Side-chain swaps in a nanobody against a bacterial response regulator

The target is a response regulator from Comamonadaceae: MHLQAYVIEDNPTIRENLVGTLEELTSVRVAGTSATEDEAIGWIEANPDGWDLVIVDLFLKQGSGIHLAERIARRRPSQKIVVFSNYINPSVRKRCAQIGVDAVFDKSTEIDALVDYCAHQCFRIAQAHREAA

The starting nanobody, numbered sequentially like the target rather than by an antibody scheme: QVQLQESGGGLVQPGGSLRLSCAASGSLLSLYVVGWYRQPPGKQREWVATIGRSGTLFYADSVKGRFAISRDNAKNTVYLQMNDLKPEDTAVYYCNALLRGRFSWGQGTQVTVSS

The predicted pose of the binder on its target:
């Protein structure tokens, strides 16, 4: 029922606000968070089927979000990798597309679009609700 | 809690067009993410299109370029404009609205594209 999301963000205020917004405004469940590339890879490798959505900040104090996205790009078609980061420009968008990132959102201007995207992903899995009711 | 009523379905020739409406009562639809689903005869329900609260649009690959979802907040209604209809578009069409983790479904409207 709930879309399982994992969030990689090293700013605790941004992380807490993002998690709260997603869980309040969508039917996303945040299954975990990390502040570093190494923590994120560890969780993802231990939970290969435990996520539907990964939200990655490209600029981490420890590690690289772009390298993380490359590392996890090989996944099931139902699993989505989304970048939510500052300093998004056409070159960064092109690089993310080459890696196979499903969507890219600029933190300064596109939080509402990210929330819409996550809600849309919940809609893609929601067909079971109508049948179960 | 929002109540949804679909309308605008009917019988249409291949290549034709229909506009479906999802009218809401009991709440403002502008507060919701709204989607259209369809259930073809004998098949599972499938997602068609979504419009987000901020206006972001999403479409299934099978309808991209032919269908357009839109929102008219003054009429508390979401629309699905369906162009270049094909026999495989035959289905019951449902609208669905999401707010605060809760989904609300309409009753459905039949679309039939006859060969």
């Amino acid at each position: 029922m709930h879309l399982q999301a994992y969030v990689i963000e090293d700013n605790p205020t941004i992380r807490e606000n993002l998690v709260g917004t997603l869980e309040e405004l969508t039917s996303v469940r945040v299954a975990g968070t990390s502040a570093t590339e190494d923590e994120a890879i560890g969780w993802i490798e231990a939970n290969p089927d435990g996520w539907d959505l990964v939200i990655v900040d490209l600029f981490l104090k420890q590690g690289s979000g772009i390298h993380l996205a490359e590392r996890i790009a090989r996944r099931r078609p139902s699993q989505k990798i989304v970048v939510f980061s500052n300093y998004i420009n056409p070159s960064v968008r092109k690089r993310c597309a080459q890696i196979g990132v499903d969507a890219v959102f600029d933190k300064s201007t596109e939080i509402d679009a990210l929330v819409d995207y996550c809600a849309h992903q919940c809609f893609r899995i929601a067909q079971a609700h109508r049948e179960a009711a | 809690q929002v109540q949804l009523q679909e309308s605008g379905g009917g019988l249409v020739q291949p290549g034709g067009s229909l506009r479906l409406s999802c009218a809401a009562s009991g709440s403002l639809l502008s507060l919701y993410v709204v989607g259209w689903y369809r259930q073809p005869p004998g098949k599972q329900r499938e997602w068609v299109a979504t419009i987000g609260r901020s206006g972001t649009l999403f479409y299934a690959d099978s309808v991209k370029g032919r269908f357009a979802i839109s929102r008219d907040n003054a009429k508390n209604t979401v629309y699905l404009q369906m162009n270049d209809l094909k026999p495989e578009d035959t289905a019951v069409y449902y609208c669905n609205a999401l707010l605060r983790g809760r989904f609300s479904w309409g009753q459905g409207t039949q679309v039939t594209v006859s060969s």

All structures and binding effects described here are computed, and none has been measured.

How would you classify the predicted effect of Gly35Asp, Arg53Leu and Ala97Leu together: binding increased, decreased or unchanged? In the starting binder, Gly35 (CDR1) and Ala97 (CDR3) only graze the target's Phe123, while Arg53 (CDR2) hydrogen-bonds through its backbone to the target's Asp116. Predicted binding is greatly decreased, and the starting design stays. The variant has no reliable pose, so its contacts are unknown. Larger side chains near Phe123 may crowd the interface, but this trial cannot separate the swaps.

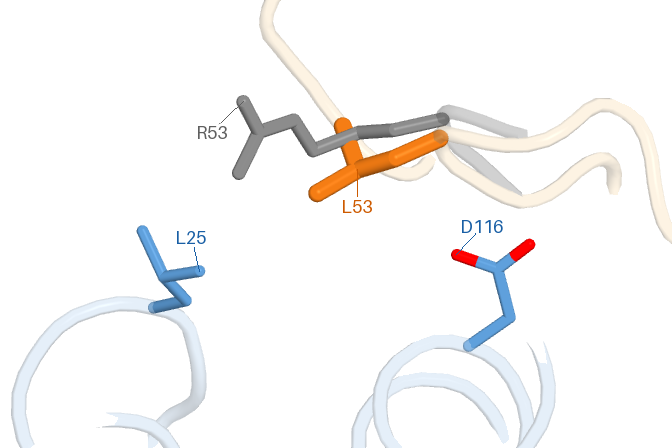
Arg53Leu on the earlier design's pose, near target Leu25 and Asp116, with the old side chain gray, the new one orange and target residues blue. Throughout, dashed lines are the polar contacts of just the one model drawn; the description keeps to bonds found in a majority of the models.

Is Val33Thr likely to harm binding? The binder's Val33, in CDR1, rests against the target's Ala119 and Phe123. No, it is predicted to be highly beneficial, and this becomes the best design so far. Thr33 touches the same residues, and the binder's Leu99 now meets the target's Leu25. Threonine keeps valine's branched shape while adding a hydroxyl, which may help the neighbouring loops settle, though the contacts hardly explain so large a gain.

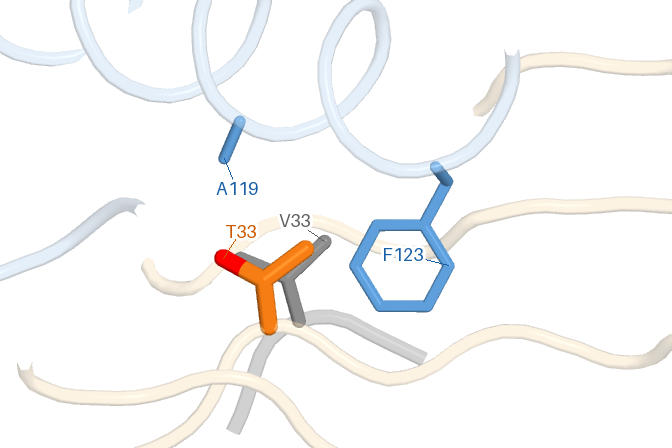
Val33Thr beside target Ala119 and Phe123.

With Thr33 carried forward, is binding enhanced by Gly35Tyr, Leu98Glu and Phe103Leu? Binder Gly35 lies at the edge of target Phe123. In CDR3, Leu98 contacts the target's Thr26, Ser27, Ala119 and Phe123, and Phe103 covers its Cys122, Phe123 and Ala126. No, predicted binding is sharply diminished. Tyr35 and Leu103 touch Phe123, but Glu98 finds no stable partner and the pose shifts. Binder Thr33 loses its contacts, and framework Tyr37 loses its hydrogen bond to the Phe123 backbone. A charge on this largely nonpolar patch and extra bulk at 35 are both plausible causes.

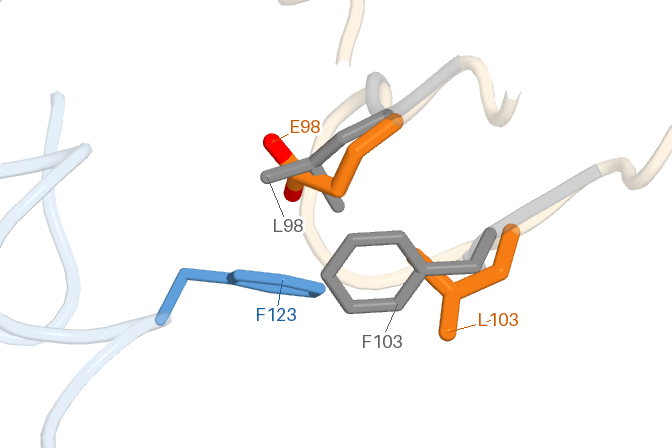
Phe103Leu and Leu98Glu near target Phe123, with the old binder laid onto the new pose.

Say we put Thr50Ser, Thr56His and Arg100Asn into the binder: gain, loss or no real change? In CDR2, Thr50 hydrogen-bonds to target His120, and Thr56 to target Asp116. Arg100, in CDR3, makes a salt bridge and a backbone hydrogen bond with target Glu24. The prediction is a loss. His56 keeps the bonds to Asp116 and adds contact with target Ala113, but Ser50 trades His120 for Phe123, and Asn100 keeps only the backbone bond. The missing polar interactions at 50 and 100 may outweigh the added contacts.

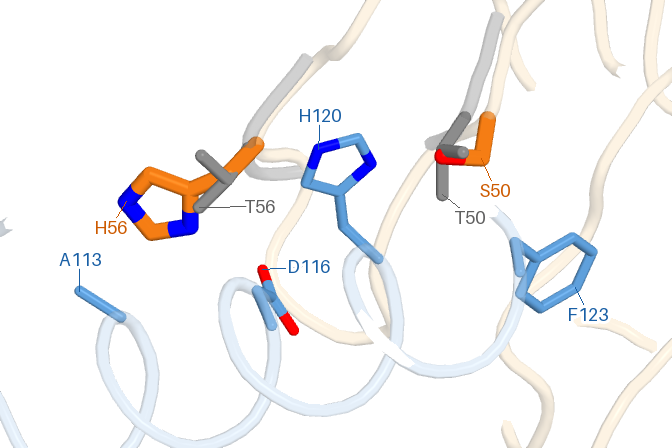
Thr56His and Thr50Ser with target Ala113, Asp116, His120 and Phe123.

What verdict would you give Ser54Lys? The binder's Ser54, in CDR2, hydrogen-bonds to target Asp116 through both backbone and side chain. Strongly unfavourable: modelled binding goes far down. Lys54 keeps the backbone bond and lies against target Asp112 without forming a salt bridge, while binder Tyr37 loses touch with target Gln127. In this version of the loop, lysine seems to give up the hydroxyl's bond without gaining a charge partner, though that may be only part of the cost.

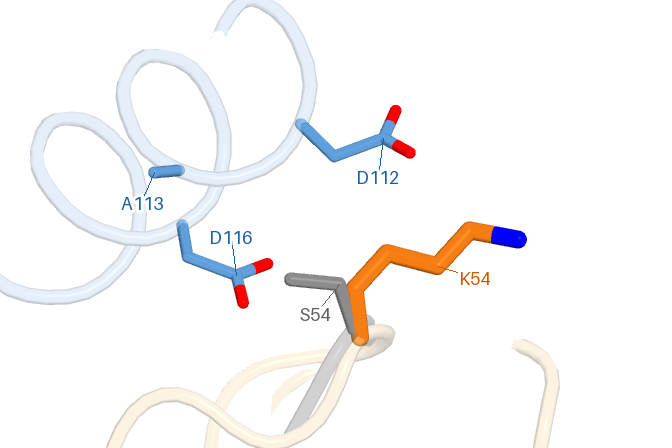
Ser54Lys near target Asp112, Ala113 and Asp116.

Frankly, is Ser54Pro with Arg100Ile bad news? These binder positions hold the hydrogen bonds to target Asp116 and the salt bridge to target Glu24, respectively. Yes, predicted binding suffers badly. No dependable pose emerges. Proline has no backbone NH to donate to Asp116, and isoleucine cannot pair with an acid, so either swap could contribute.

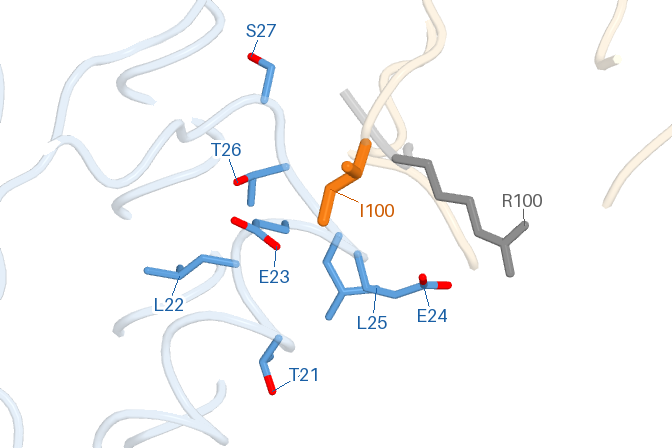
Arg100Ile on the earlier design's pose, beside the target stretch from Thr21 to Ser27.

Would you class binding with Arg53Gly, Arg100Tyr and Phe103Leu as increased, decreased or unchanged? Binder Arg53 touches target Leu25 and bonds to Asp116, Arg100 pairs with target Glu24, and Phe103 spans target Cys122, Phe123 and Ala126. It is computed to be greatly decreased. Gly53 keeps only the backbone bond, Tyr100 leans on Glu24 and Leu25 with no salt bridge, and Leu103 reaches just Phe123. Binder Leu98 also slips off target Thr26, Ser27 and Ala119. CDR3 appears to loosen, and new hydrogen bonds from CDR2 do not seem to compensate.

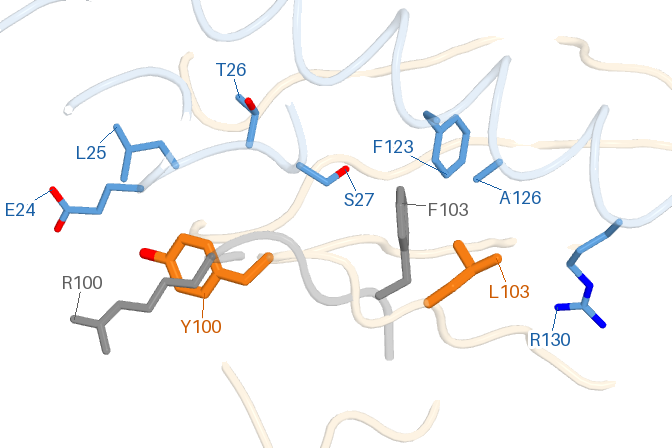
Phe103Leu and Arg100Tyr with target Glu24 to Ser27, Phe123, Ala126 and Arg130.

Are Leu98Thr and Phe103Met likely to be harmful? Both binder residues press on target Phe123, with Leu98 also reaching Thr26, Ser27 and Ala119, and Phe103 reaching Cys122 and Ala126. Yes, they are predicted to be very harmful. Thr98 retains only Phe123, Met103 moves from Cys122 toward target Gln127, and binder Thr33 and Leu99 lose their contacts. Threonine may be too short to fill leucine's place, although methionine could share the blame.

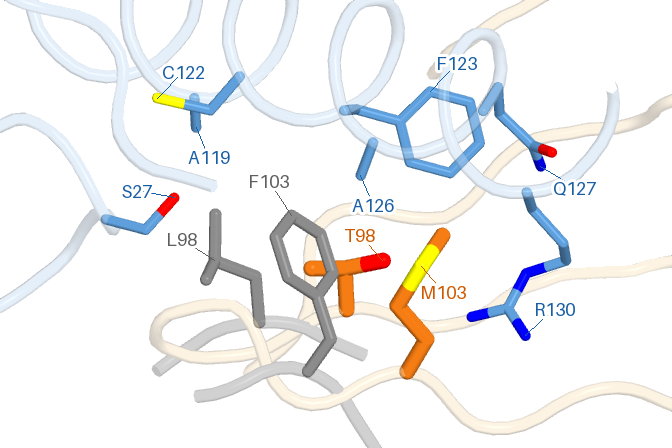
Phe103Met and Leu98Thr with target Ser27, Ala119, Cys122, Phe123, Ala126, Gln127 and Arg130.

Is binding enhanced by Thr50Val plus Gly52Glu? Binder Thr50 hydrogen-bonds to target His120, and Gly52, also in CDR2, just brushes target Asp116. No, expected binding is much diminished. The nanobody docks differently, with Val50 on target Asn89 and Glu52 engaging target Ser91 and Lys94. Valine cannot make threonine's hydrogen bond, and glutamate would put a negative charge beside Asp116, so both could disfavour the original site.

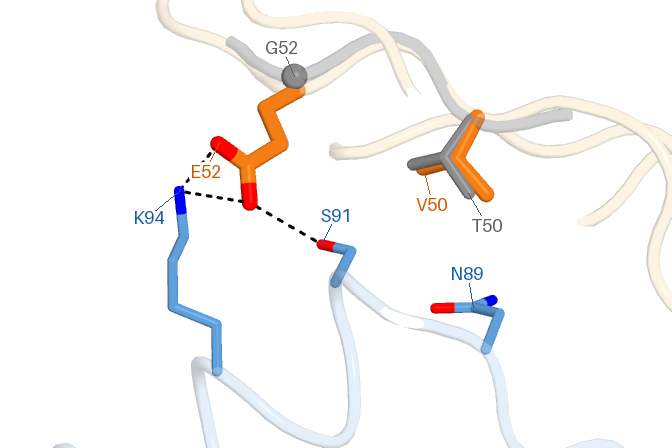
Thr50Val and Gly52Glu near target Asn89, Ser91 and Lys94, with the old binder laid onto the new pose.

Say we introduce Thr56Tyr alone: gain, loss or no real change? Binder Thr56 sits against target Asp116, bonding to it by backbone and side chain. No real change is predicted, so the best design so far keeps threonine. Tyr56 spreads over target Asp112, Ala113 and Asp116 and keeps the backbone bond, and binder Gly55 adds another. The side-chain bonds from positions 54 and 56 disappear, in what looks like an even trade.

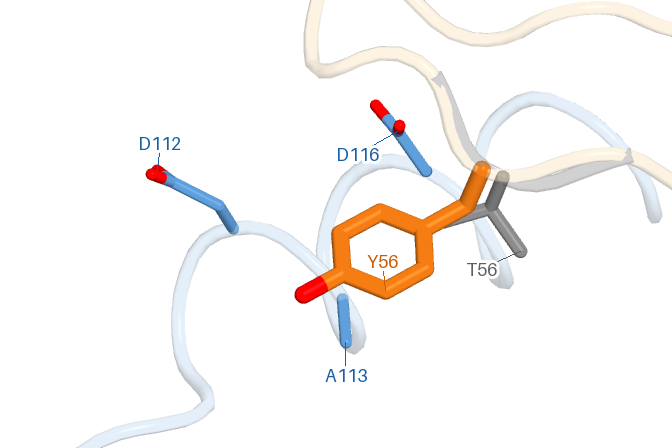
Thr56Tyr with target Asp112, Ala113 and Asp116.

What verdict would you give Thr56Tyr combined with Phe103His? Binder Thr56 again starts on target Asp116, and Phe103 on target Cys122, Phe123 and Ala126. Favourable: predicted binding goes up, and both swaps enter the best design so far. Tyr56 behaves as before. His103 stays on Phe123 and hydrogen-bonds to target Ser27, while the binder's framework Trp47 gains contact with Phe123 and its Gln44 with target Glu131. Since Tyr56 alone was neutral, histidine probably supplies the gain, at least in this pairing. Unlike leucine or methionine, it offers a flat ring that can also hydrogen-bond.

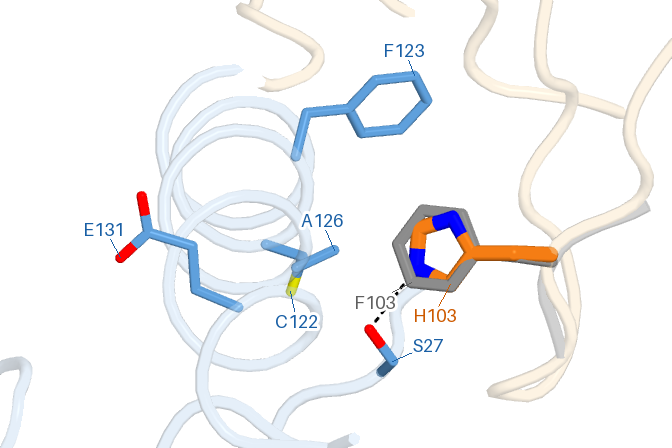
Phe103His with target Ser27, Cys122, Phe123, Ala126 and Glu131.

Frankly, is Ser54Asp with Leu98Gln bad news? Binder Ser54 now touches target Asp112 and bonds by its backbone to Asp116, while Leu98 still meets target Thr26, Ser27, Ala119 and Phe123. Yes, modelled binding suffers heavily. The variant cannot be placed with confidence. Asp54 would likely be repelled by the target's aspartates, and Gln98 would bring a polar amide to a mostly nonpolar spot.

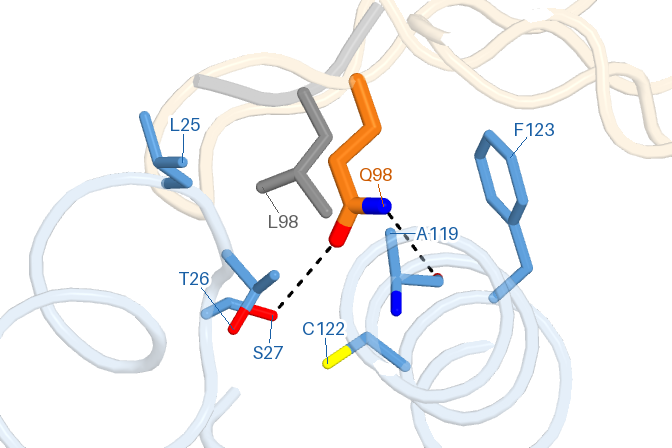
Leu98Gln with target Leu25, Thr26, Ser27, Ala119, Cys122 and Phe123.

How would you classify binding after Phe58Gly: increased, decreased or unchanged? The binder's Phe58, in CDR2, lies across target Asp116, Tyr117 and His120. Predicted binding is decreased. Gly58 scarcely reaches His120, and binder Thr50 loses its hydrogen bond to that residue, although Tyr56 picks one up. This single swap suggests that the ring provides packing its neighbours cannot fully replace.

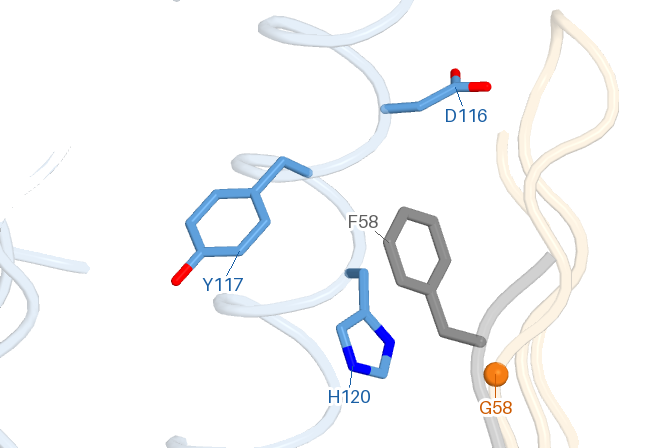
Phe58Gly with target Asp116, Tyr117 and His120.

Are Gly35Val, Gly55Ala and Phe58Thr likely to harm binding? Binder Gly35 skims target Phe123, Gly55 in CDR2 bonds by its backbone to target Asp116, and Phe58 covers target Asp116, Tyr117 and His120. Yes, they are predicted to be very harmful. There is no trustworthy pose to inspect. Losing the ring at 58 probably contributes, and side chains at the former glycines may crowd the interface or strain the loop.

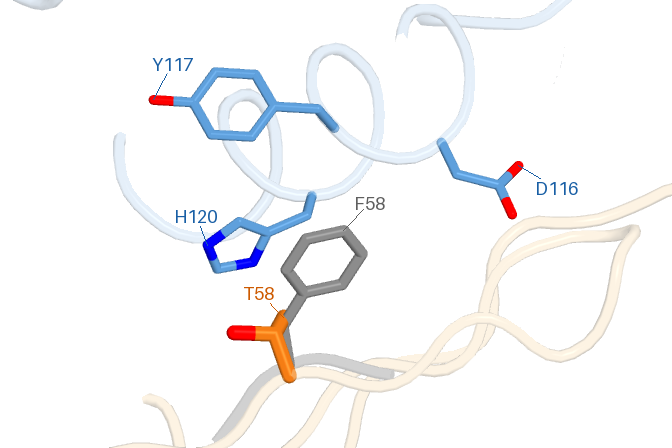
Phe58Thr on the earlier design's pose, with target Asp116, Tyr117 and His120.

Is binding enhanced by Val34Asn, Arg53Pro and Ser54Lys? Binder Val34, in CDR1, hardly meets target Phe123. Arg53 touches target Leu25, Ser54 touches target Asp112, and both bond by their backbones to Asp116. Yes, predicted binding is enhanced, and all three swaps are kept. Asn34 remains peripheral, and Pro53 gives up its backbone bond to rest on target Ala119. Lys54 keeps its bond, lies along target Val115 and Asp116, and forms a salt bridge with Asp112. Binder Leu98 moves from target Thr26 and Ala119 to Cys122. Ser54Lys alone fared badly earlier, so context matters: proline may shape the loop to aim the lysine, but Asn34, Tyr56 and His103 also differ here.

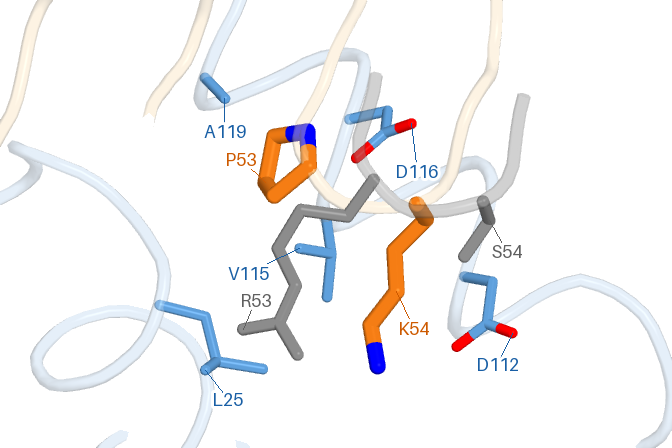
Ser54Lys and Arg53Pro with target Leu25, Asp112, Val115, Asp116 and Ala119.

The best design overall carries Val33Thr, Val34Asn, Arg53Pro, Ser54Lys, Thr56Tyr and Phe103His. It has a confidently modelled interface and is predicted to bind far better than the start: QVQLQESGGGLVQPGGSLRLSCAASGSLLSLYTNGWYRQPPGKQREWVATIGPKGYLFYADSVKGRFAISRDNAKNTVYLQMNDLKPEDTAVYYCNALLRGRHSWGQGTQVTVSS

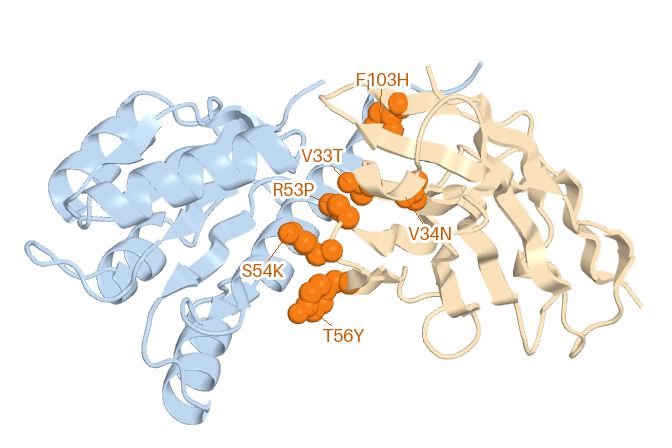
The final complex, with the target pale blue, the binder pale orange and side chains that differ from the start as orange spheres.

What does this target want from a binder? The predictions favor covering its helical face from Asp112 to Ala126. Target Phe123 is the centre, surrounded by the binder's small branched Thr33, aromatic Tyr37 and Trp47, Asn96, nonpolar Leu98 and a polar ring at 103. Target His120 is best served by the hydroxyl of binder Thr50 and the ring of Phe58. Target Asp116 takes backbone hydrogen bonds from binder positions 54 to 56, where threonine and tyrosine do about equally well at 56. Lysine at 54 can pair with target Asp112, but is favored only in the later loop containing Pro53. At the rim, the backbones of binder Arg100 and Gly101 hold target Ser27.

The predictions disfavor removing the ring at binder position 58. More tentatively, since these swaps came only in combinations, they argue against any side chain at 35, acids at 52 or 54, proline at 54, polar or charged residues at 98, leucine or methionine at 103, and replacing Thr50 or Arg100.